Mutating a nanobody against Bgt-20383 from Blumeria graminis

Target, Bgt-20383: MKIGLSSLTILSSLFLPALGLVGYYCGSDTITSDMTDNAIGESMRVAREKPDGYLQNLPINAQIEFQIQFNSRQEPGNTFWVTHNKRGDLRSVYYISQGHKSDCPNKSLEIYSQGSFFE

Starting nanobody, numbered sequentially along the chain: QVQLQESGGGLVQAGGSLRLSCAASGNTDSINTMGWYRQAPGKEREFVAGISWSGSTNYADSVKGRFTISRDNAKNTVYLQMNSLKPEDTAVYYCAVEKNLGVLGPGAYDYWGQGTQVTVSS

Predicted starting complex, target first:
Amino acid sequence: MKIGLSSLTILSSLFLPALGLVGYYCGSDTITSDMTDNAIGESMRVAREKPDGYLQNLPINAQIEFQIQFNSRQEPGNTFWVTHNKRGDLRSVYYISQGHKSDCPNKSLEIYSQGSFFE
Amino acid sequence: QVQLQESGGGLVQAGGSLRLSCAASGNTDSINTMGWYRQAPGKEREFVAGISWSGSTNYADSVKGRFTISRDNAKNTVYLQMNSLKPEDTAVYYCAVEKNLGVLGPGAYDYWGQGTQVTVSS
Repeated sequence: MKIGLSSLTILSSLFLPALGLVGYYCGSDTITSDMTDNAIGESMRVAREKPDGYLQNLPINAQIEFQIQFNSRQEPGNTFWVTHNKRGDLRSVYYISQGHKSDCPNKSLEIYSQGSFFE
Repeated sequence: QVQLQESGGGLVQAGGSLRLSCAASGNTDSINTMGWYRQAPGKEREFVAGISWSGSTNYADSVKGRFTISRDNAKNTVYLQMNSLKPEDTAVYYCAVEKNLGVLGPGAYDYWGQGTQVTVSS
């Protein structure tokens, strides 16, 4: 639901739900929390399907990387990734462009706060 | 089915260097993390280093700064450059790979090589 926050005060705008506007800036692309949640869910499904108690046997501090299923139109060939722990908690988001790995900062509350969208 | 062939082991003096290689063959689709473990006589197998498909590296504390892991994805080959070797590094070194999942660091890898002996003399 995209609402214009029509009942906004200055304090209310800081705490009003910016519903569904959680994102990671990956170069010219934005990866949403729905996309990271889906990637982690698939990663955990794969891990649970491995034999012999695979997840139980991982170290307590284990991390797993998994590719996000997303094809950039702006930057074809970029790949997008999450890392998560053995419980499925998100640890990082990053992308690879032309062989170079870069972190994707979380700026979810800032995605649509750029002046162009408020003007 | 993935077959792993290690090479590059041998006898070296303390302070010396060796480079291990491990080539994966067979059904290499979806190989992600490749890594190295080692096992000295009478000891449990321990993690040495790992590298994911995306290039994320992990090292055991005992080898950080001395060992470097790298990979060539086109050749499905992982390398371990071992510098400043110590007698404590003497072990059989095993290559290991994980398919479909990018475990970062220690894990229960899907396929294992037969091992290559590294012996570091005083």

All structures and binding effects described here were computed, not measured in a laboratory.

1. The first round tested S54G/L101Y/V103H. In the nanobody's CDR2, Ser54 hydrogen-bonded to target Glu65 and Tyr94. In CDR3, Leu101 nestled among target Ser43, Val46, Ala47, Lys50, Tyr54, Ile64 and Phe66, while Val103 only grazed the surface. Of the two, the parent and this variant, the better predicted binder was the parent, by far. No reliable complex emerged. Tyrosine may have been too large for the leucine's pocket, but the mutations were not tested separately.

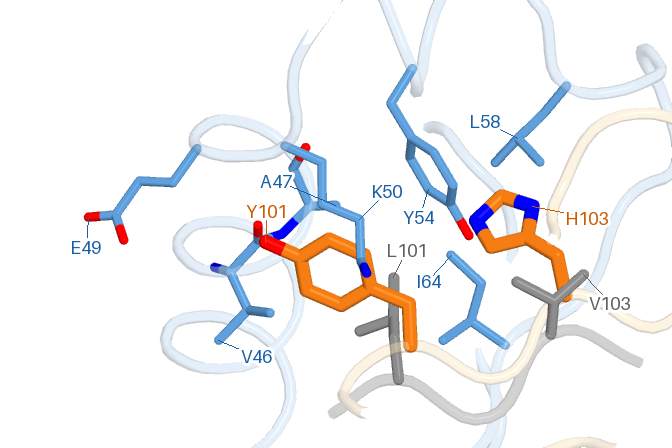
L101Y/V103H laid onto the parent's pose, with old side chains gray, new ones orange and target residues, including Val46, Tyr54 and Ile64, blue. These views use one predicted model apiece and draw its polar contacts as dashes; the description keeps to bonds found in a majority of the models.

2. E98N/K99R changed two CDR3 residues. Glu98 formed a salt bridge with target Lys50 and both hydrogen-bonded to and leaned against target Tyr54, while Lys99 bonded to Lys50 through its backbone. The variant was predicted to be a weaker binder than the parent. Arg99 kept the backbone bond and Asn98 hydrogen-bonded to both target residues, so the lost charge pair and Tyr54 packing were the likely cost.

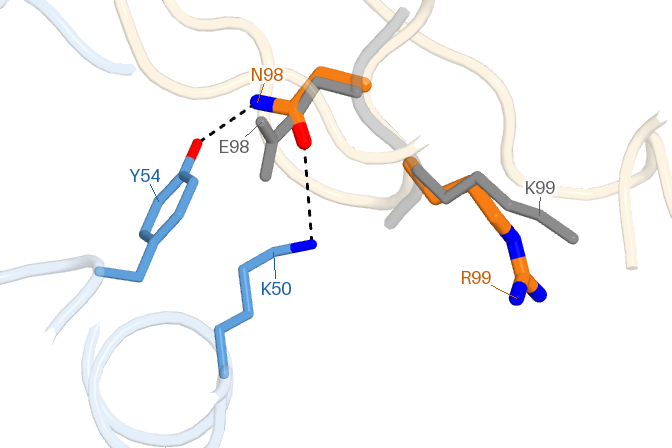
E98N/K99R beside target Lys50 and Tyr54.

3. L101P/P106W/A108M replaced the pocket leucine along with Pro106 and Ala108, which rested against target Pro59 and Tyr54, respectively. After these CDR3 mutations, the predicted affinity was much lower. The variant could not be placed with confidence. Proline may have distorted the loop, though either bulky substitution could also have interfered.

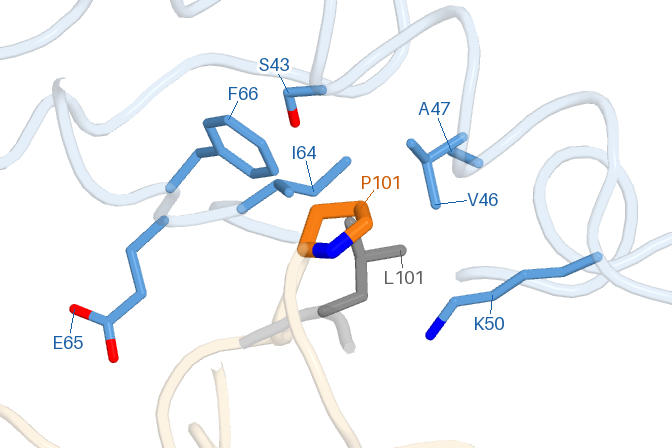
L101P among target residues including Val46, Ile64 and Phe66.

4. S54E altered only the CDR2 serine, which hydrogen-bonded to target Glu65 and Tyr94 and lay against Trp81 and Tyr94. Between parent and variant, the prediction favored the parent. Glu54 touched target Trp81 and Ile96 but made neither hydrogen bond, and the nanobody's Trp53 lost its contact with Trp81. A carboxylate was probably a poor substitute for a hydroxyl next to the acidic Glu65.

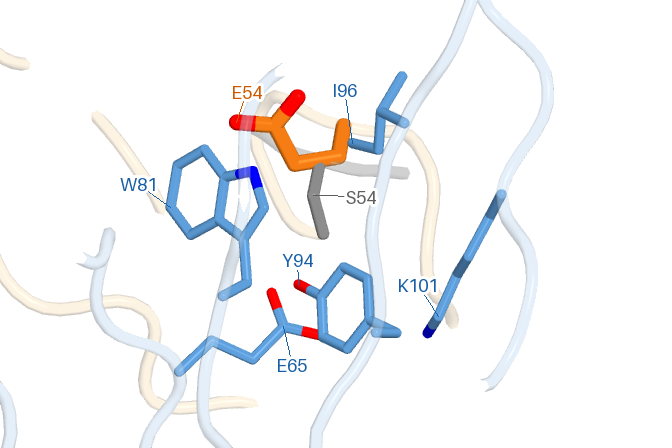
S54E with target Glu65, Trp81, Tyr94 and Ile96.

5. E98N was tried alone, at the glutamate that engaged target Lys50 and Tyr54. The variant was modelled as a weaker binder than the parent. Asn98 kept only the hydrogen bond to Tyr54. Elsewhere, the nanobody's Ala108 gained a backbone bond to Tyr54, and its Leu101 lost contact with target Ile64. The salt bridge appeared to be useful in this background.

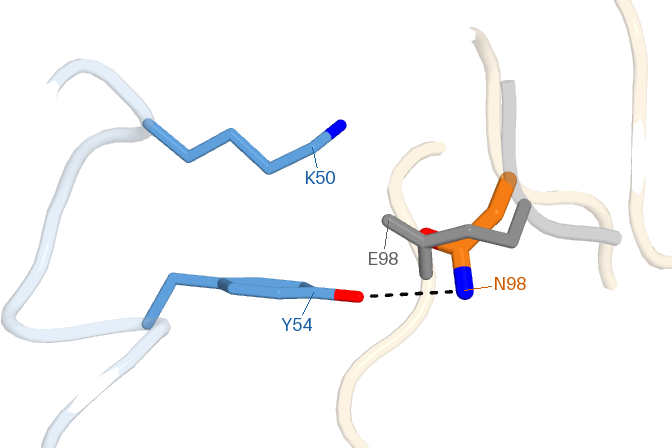
E98N next to target Lys50 and Tyr54.

6. E98D/L101E shortened the acid paired with target Lys50 and put another acid in place of the pocket leucine. After these mutations, the computed affinity was far lower. There was no dependable pose to inspect, but burying a charge near target Val46, Ile64 and Phe66 was a plausible cause.

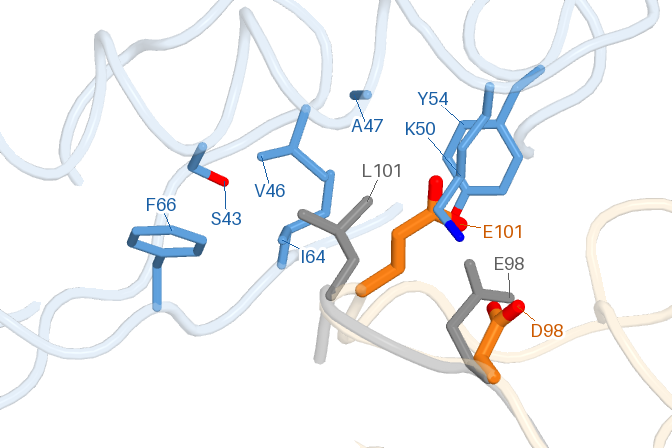
E98D/L101E laid onto the parent's pose, near target Val46, Lys50, Tyr54 and Phe66.

7. L101I/L104F changed the pocket leucine and CDR3's Leu104, which lay along target Gln63 and Glu65 and shared a main-chain hydrogen bond with Gln63. Of the two designs, the parent was expected to bind better. Phe104 kept the packing without the hydrogen bond, and Ile101 no longer reached target Ser43 or Ile64. The nanobody's Val103 gained contact with target Leu58, but its Lys99 lost the bond to Lys50 and its Glu98 the packing against Tyr54. This suggested a shifted loop, which either mutation could have caused.

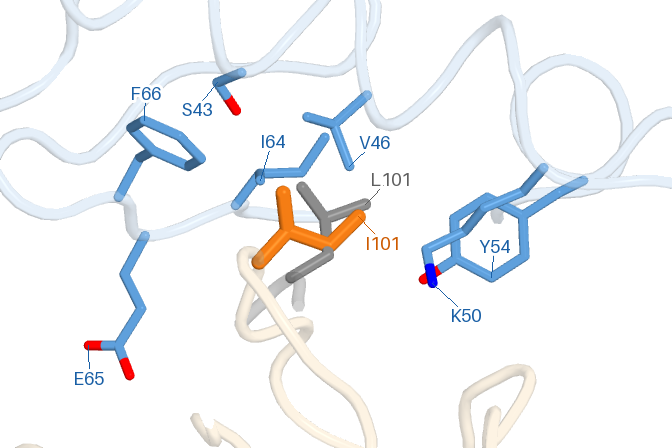
L101I with target Ser43, Val46, Tyr54, Ile64 and Phe66.

8. N32L/S56L/G102A involved all three CDRs. Asn32 brushed target Glu65 and Trp81, Ser56 hydrogen-bonded to target Lys101, and Gly102 paired backbone to backbone with Glu65. After these mutations, the expected affinity was much lower. No trustworthy complex was obtained. One possibility was that a methyl group at position 102 obstructed the close approach of the two backbones.

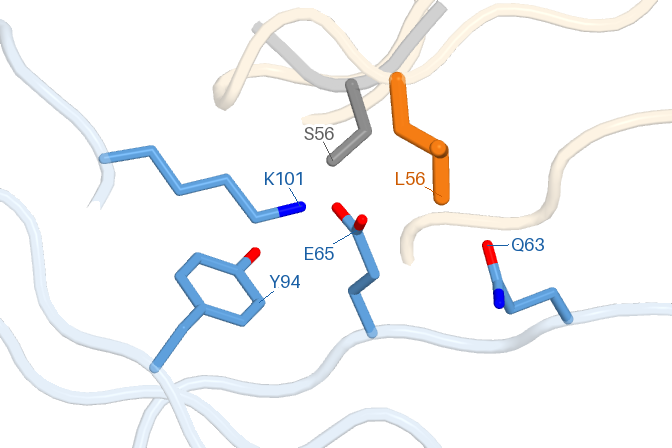
S56L near target Gln63, Glu65, Tyr94 and Lys101.

9. N32H/S52Y/L101I replaced the lightly engaged Asn32 of CDR1, the pocket leucine, and CDR2's Ser52, a hydrogen-bond partner of target Glu65. The variant was predicted to be a far weaker binder than the parent. Its placement was too uncertain to explain why, although tyrosine might not have fitted where the small serine sat.

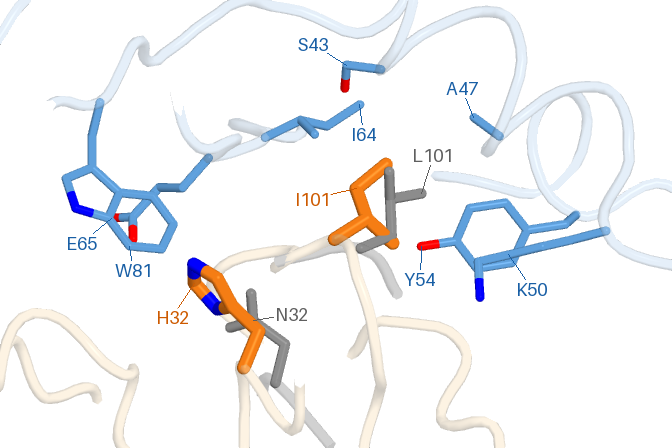
N32H/L101I with target residues including Tyr54, Ile64, Glu65 and Trp81.

10. In W53M/E98N/V103I, the old CDR2 tryptophan lay against target Trp81, Glu98 held target Lys50 and Tyr54, and Val103 skimmed target Tyr54, Leu58, Gln63 and Ile64. Of the two, the better predicted binder was the variant, which became the parent. Met53 still met Trp81, Asn98 hydrogen-bonded to Lys50 and Tyr54, and Ile103 remained loosely engaged. The nanobody's Ala108 gained a backbone bond to Tyr54, while its Ser54 and Ser56 let go of target Tyr94 and Lys101. These contacts did not clearly explain the gain. Since E98N alone had hurt, W53M, V103I or the combination presumably accounted for it.

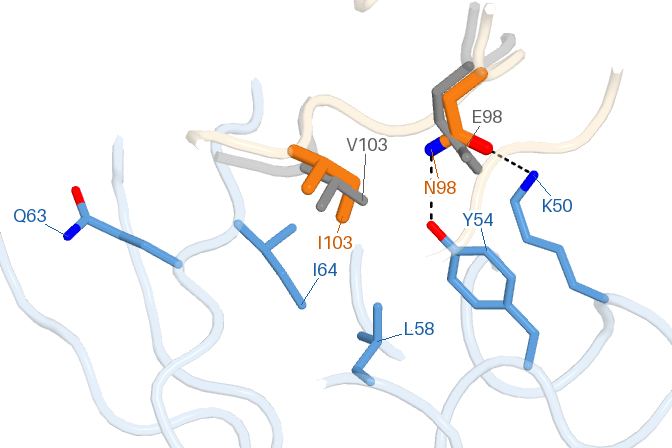
E98N/V103I with target Lys50, Tyr54, Leu58 and Ile64.

11. S54F put an aromatic ring in place of the serine, which still bonded to target Glu65 and touched Trp81. After S54F, the modelled affinity was far lower. No convincing pose was found. Together with S54E, this suggested that the site needed a small side chain able to donate a hydrogen bond, despite its aromatic surroundings.

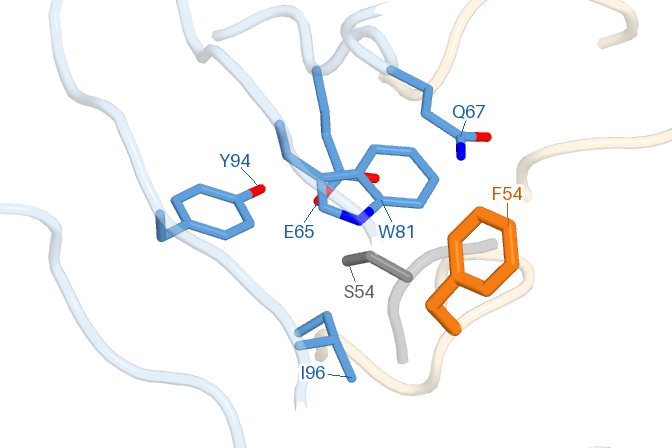
S54F laid onto the parent's pose, near target Glu65, Trp81 and Tyr94.

12. N98I/L101I replaced the asparagine bonded to target Lys50 and Tyr54, along with the pocket leucine. Between parent and variant, the prediction favored the variant, and both mutations were carried forward. Ile98 made only glancing contact, and Ile101 sat against target Val46, Ala47, Lys50, Tyr54 and Ile64. The nanobody's Ile103 now settled onto target Leu58 and Ile64, so better hydrophobic seating of the loop may have outweighed the lost hydrogen bonds. Neither mutation could be credited alone, and L101I had also appeared in the losing variants of rounds 7 and 9.

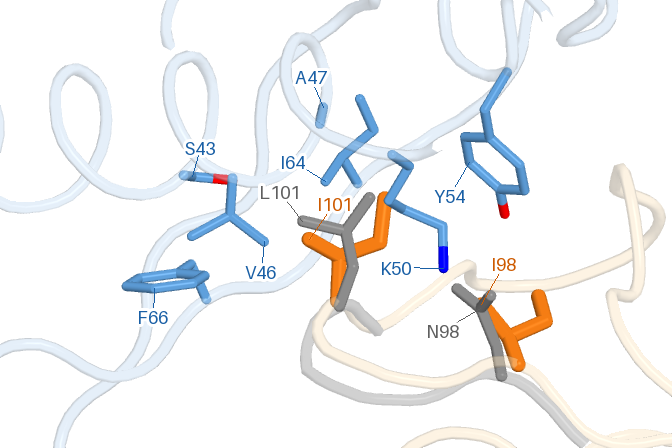
N98I/L101I with target Val46, Ala47, Lys50, Tyr54 and Ile64.

13. A108L enlarged the CDR3 alanine that touched target Tyr54 and bonded to it through the backbone. The variant was computed to be a stronger binder than the parent, and replaced it. Leu108 kept both interactions and also reached target Asn57. The longer side chain probably covered more of this helical patch without disturbing the main chain.

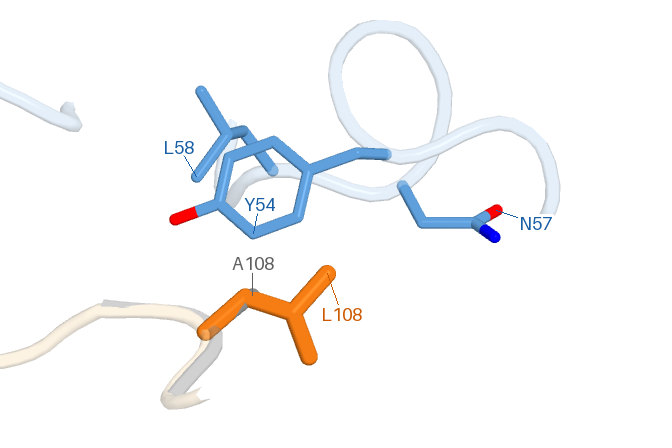
A108L beside target Tyr54, Asn57 and Leu58.

14. S52G/I103L/L104M changed the serine bonded to target Glu65, the isoleucine on target Leu58 and Ile64, and the leucine along target Gln63 and Glu65. After these mutations, the predicted affinity was much lower. Gly52 lost the hydrogen bond and Leu103 lost Ile64. Met104 added target Thr83, and the nanobody's Met53 and Ser54 gained bonds to target Glu65 and Tyr94, respectively, apparently without compensating. The missing hydroxyl and the altered branching at 103 were both plausible causes.

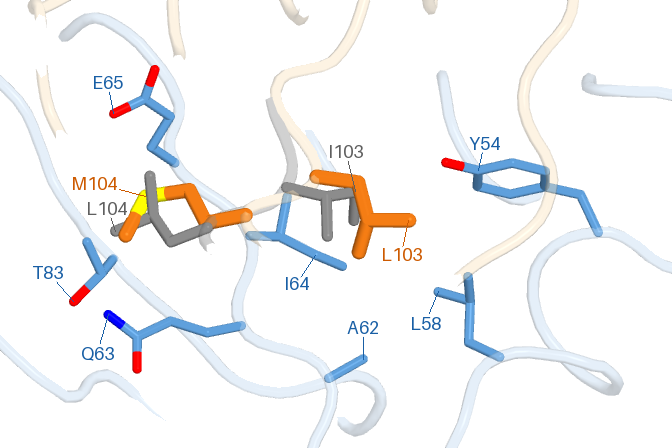
I103L/L104M with target Leu58, Gln63, Ile64, Glu65 and Thr83.

15. I98A trimmed a side chain that only brushed target Lys50 and Tyr54. The variant was predicted to bind about as well as the parent, which was retained. Ala98 made no consistent contact. The nanobody's Leu104 picked up target Thr83, while its Ile101 lost Lys50 and its Ile103 lost Leu58 and Ile64. The bulk of Ile98 seemed dispensable, and the result cautioned against reading too much into any single packing contact.

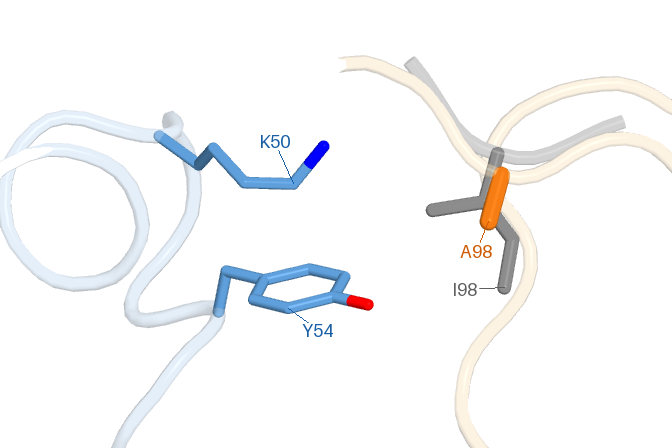
I98A near target Lys50 and Tyr54.

The best design was that of round 13. It carried W53M/E98I/L101I/V103I/A108L relative to the start and was predicted to bind far better, with a confidently modelled interface.

Final sequence: QVQLQESGGGLVQAGGSLRLSCAASGNTDSINTMGWYRQAPGKEREFVAGISMSGSTNYADSVKGRFTISRDNAKNTVYLQMNSLKPEDTAVYYCAVIKNIGILGPGLYDYWGQGTQVTVSS

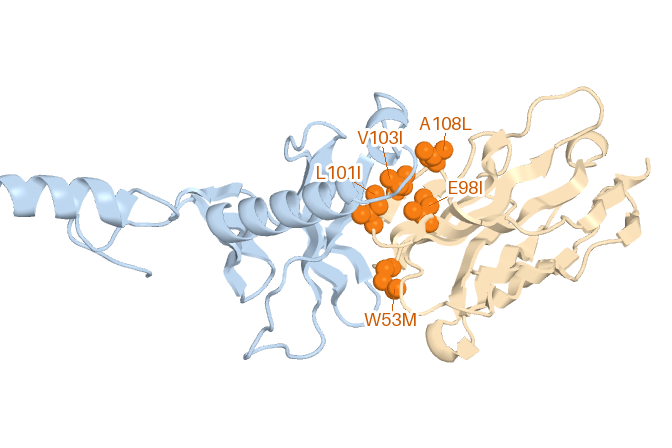
The whole final complex, with the target pale blue, the nanobody pale orange and the side chains that differ from the start as orange spheres.

For this target, the predictions favored a CDR3 with aliphatic side chains: leucine or isoleucine at 101 in the pocket around target Val46, Tyr54, Ile64 and Phe66, isoleucine at 103 by target Leu58, and leucine at 108 against target Tyr54 and Asn57. Only the last was isolated as a gain. The best design also kept Gly102 and Leu104 paired with the target backbone at Glu65 and Gln63, and Lys99 and Asp110 bonded to target Lys50. An acid at 98 helped at first, but later designs did well with isoleucine or alanine there.

In CDR2, the predictions favored serines at 52, 54 and 56 around target Glu65, with methionine at 53 suiting target Trp81. The clearest thing to avoid was an acidic or bulky residue at 54. Variants with tyrosine, proline or glutamate at 101, or without Ser52 or Gly102, also had much lower predicted affinity, although each carried other mutations too.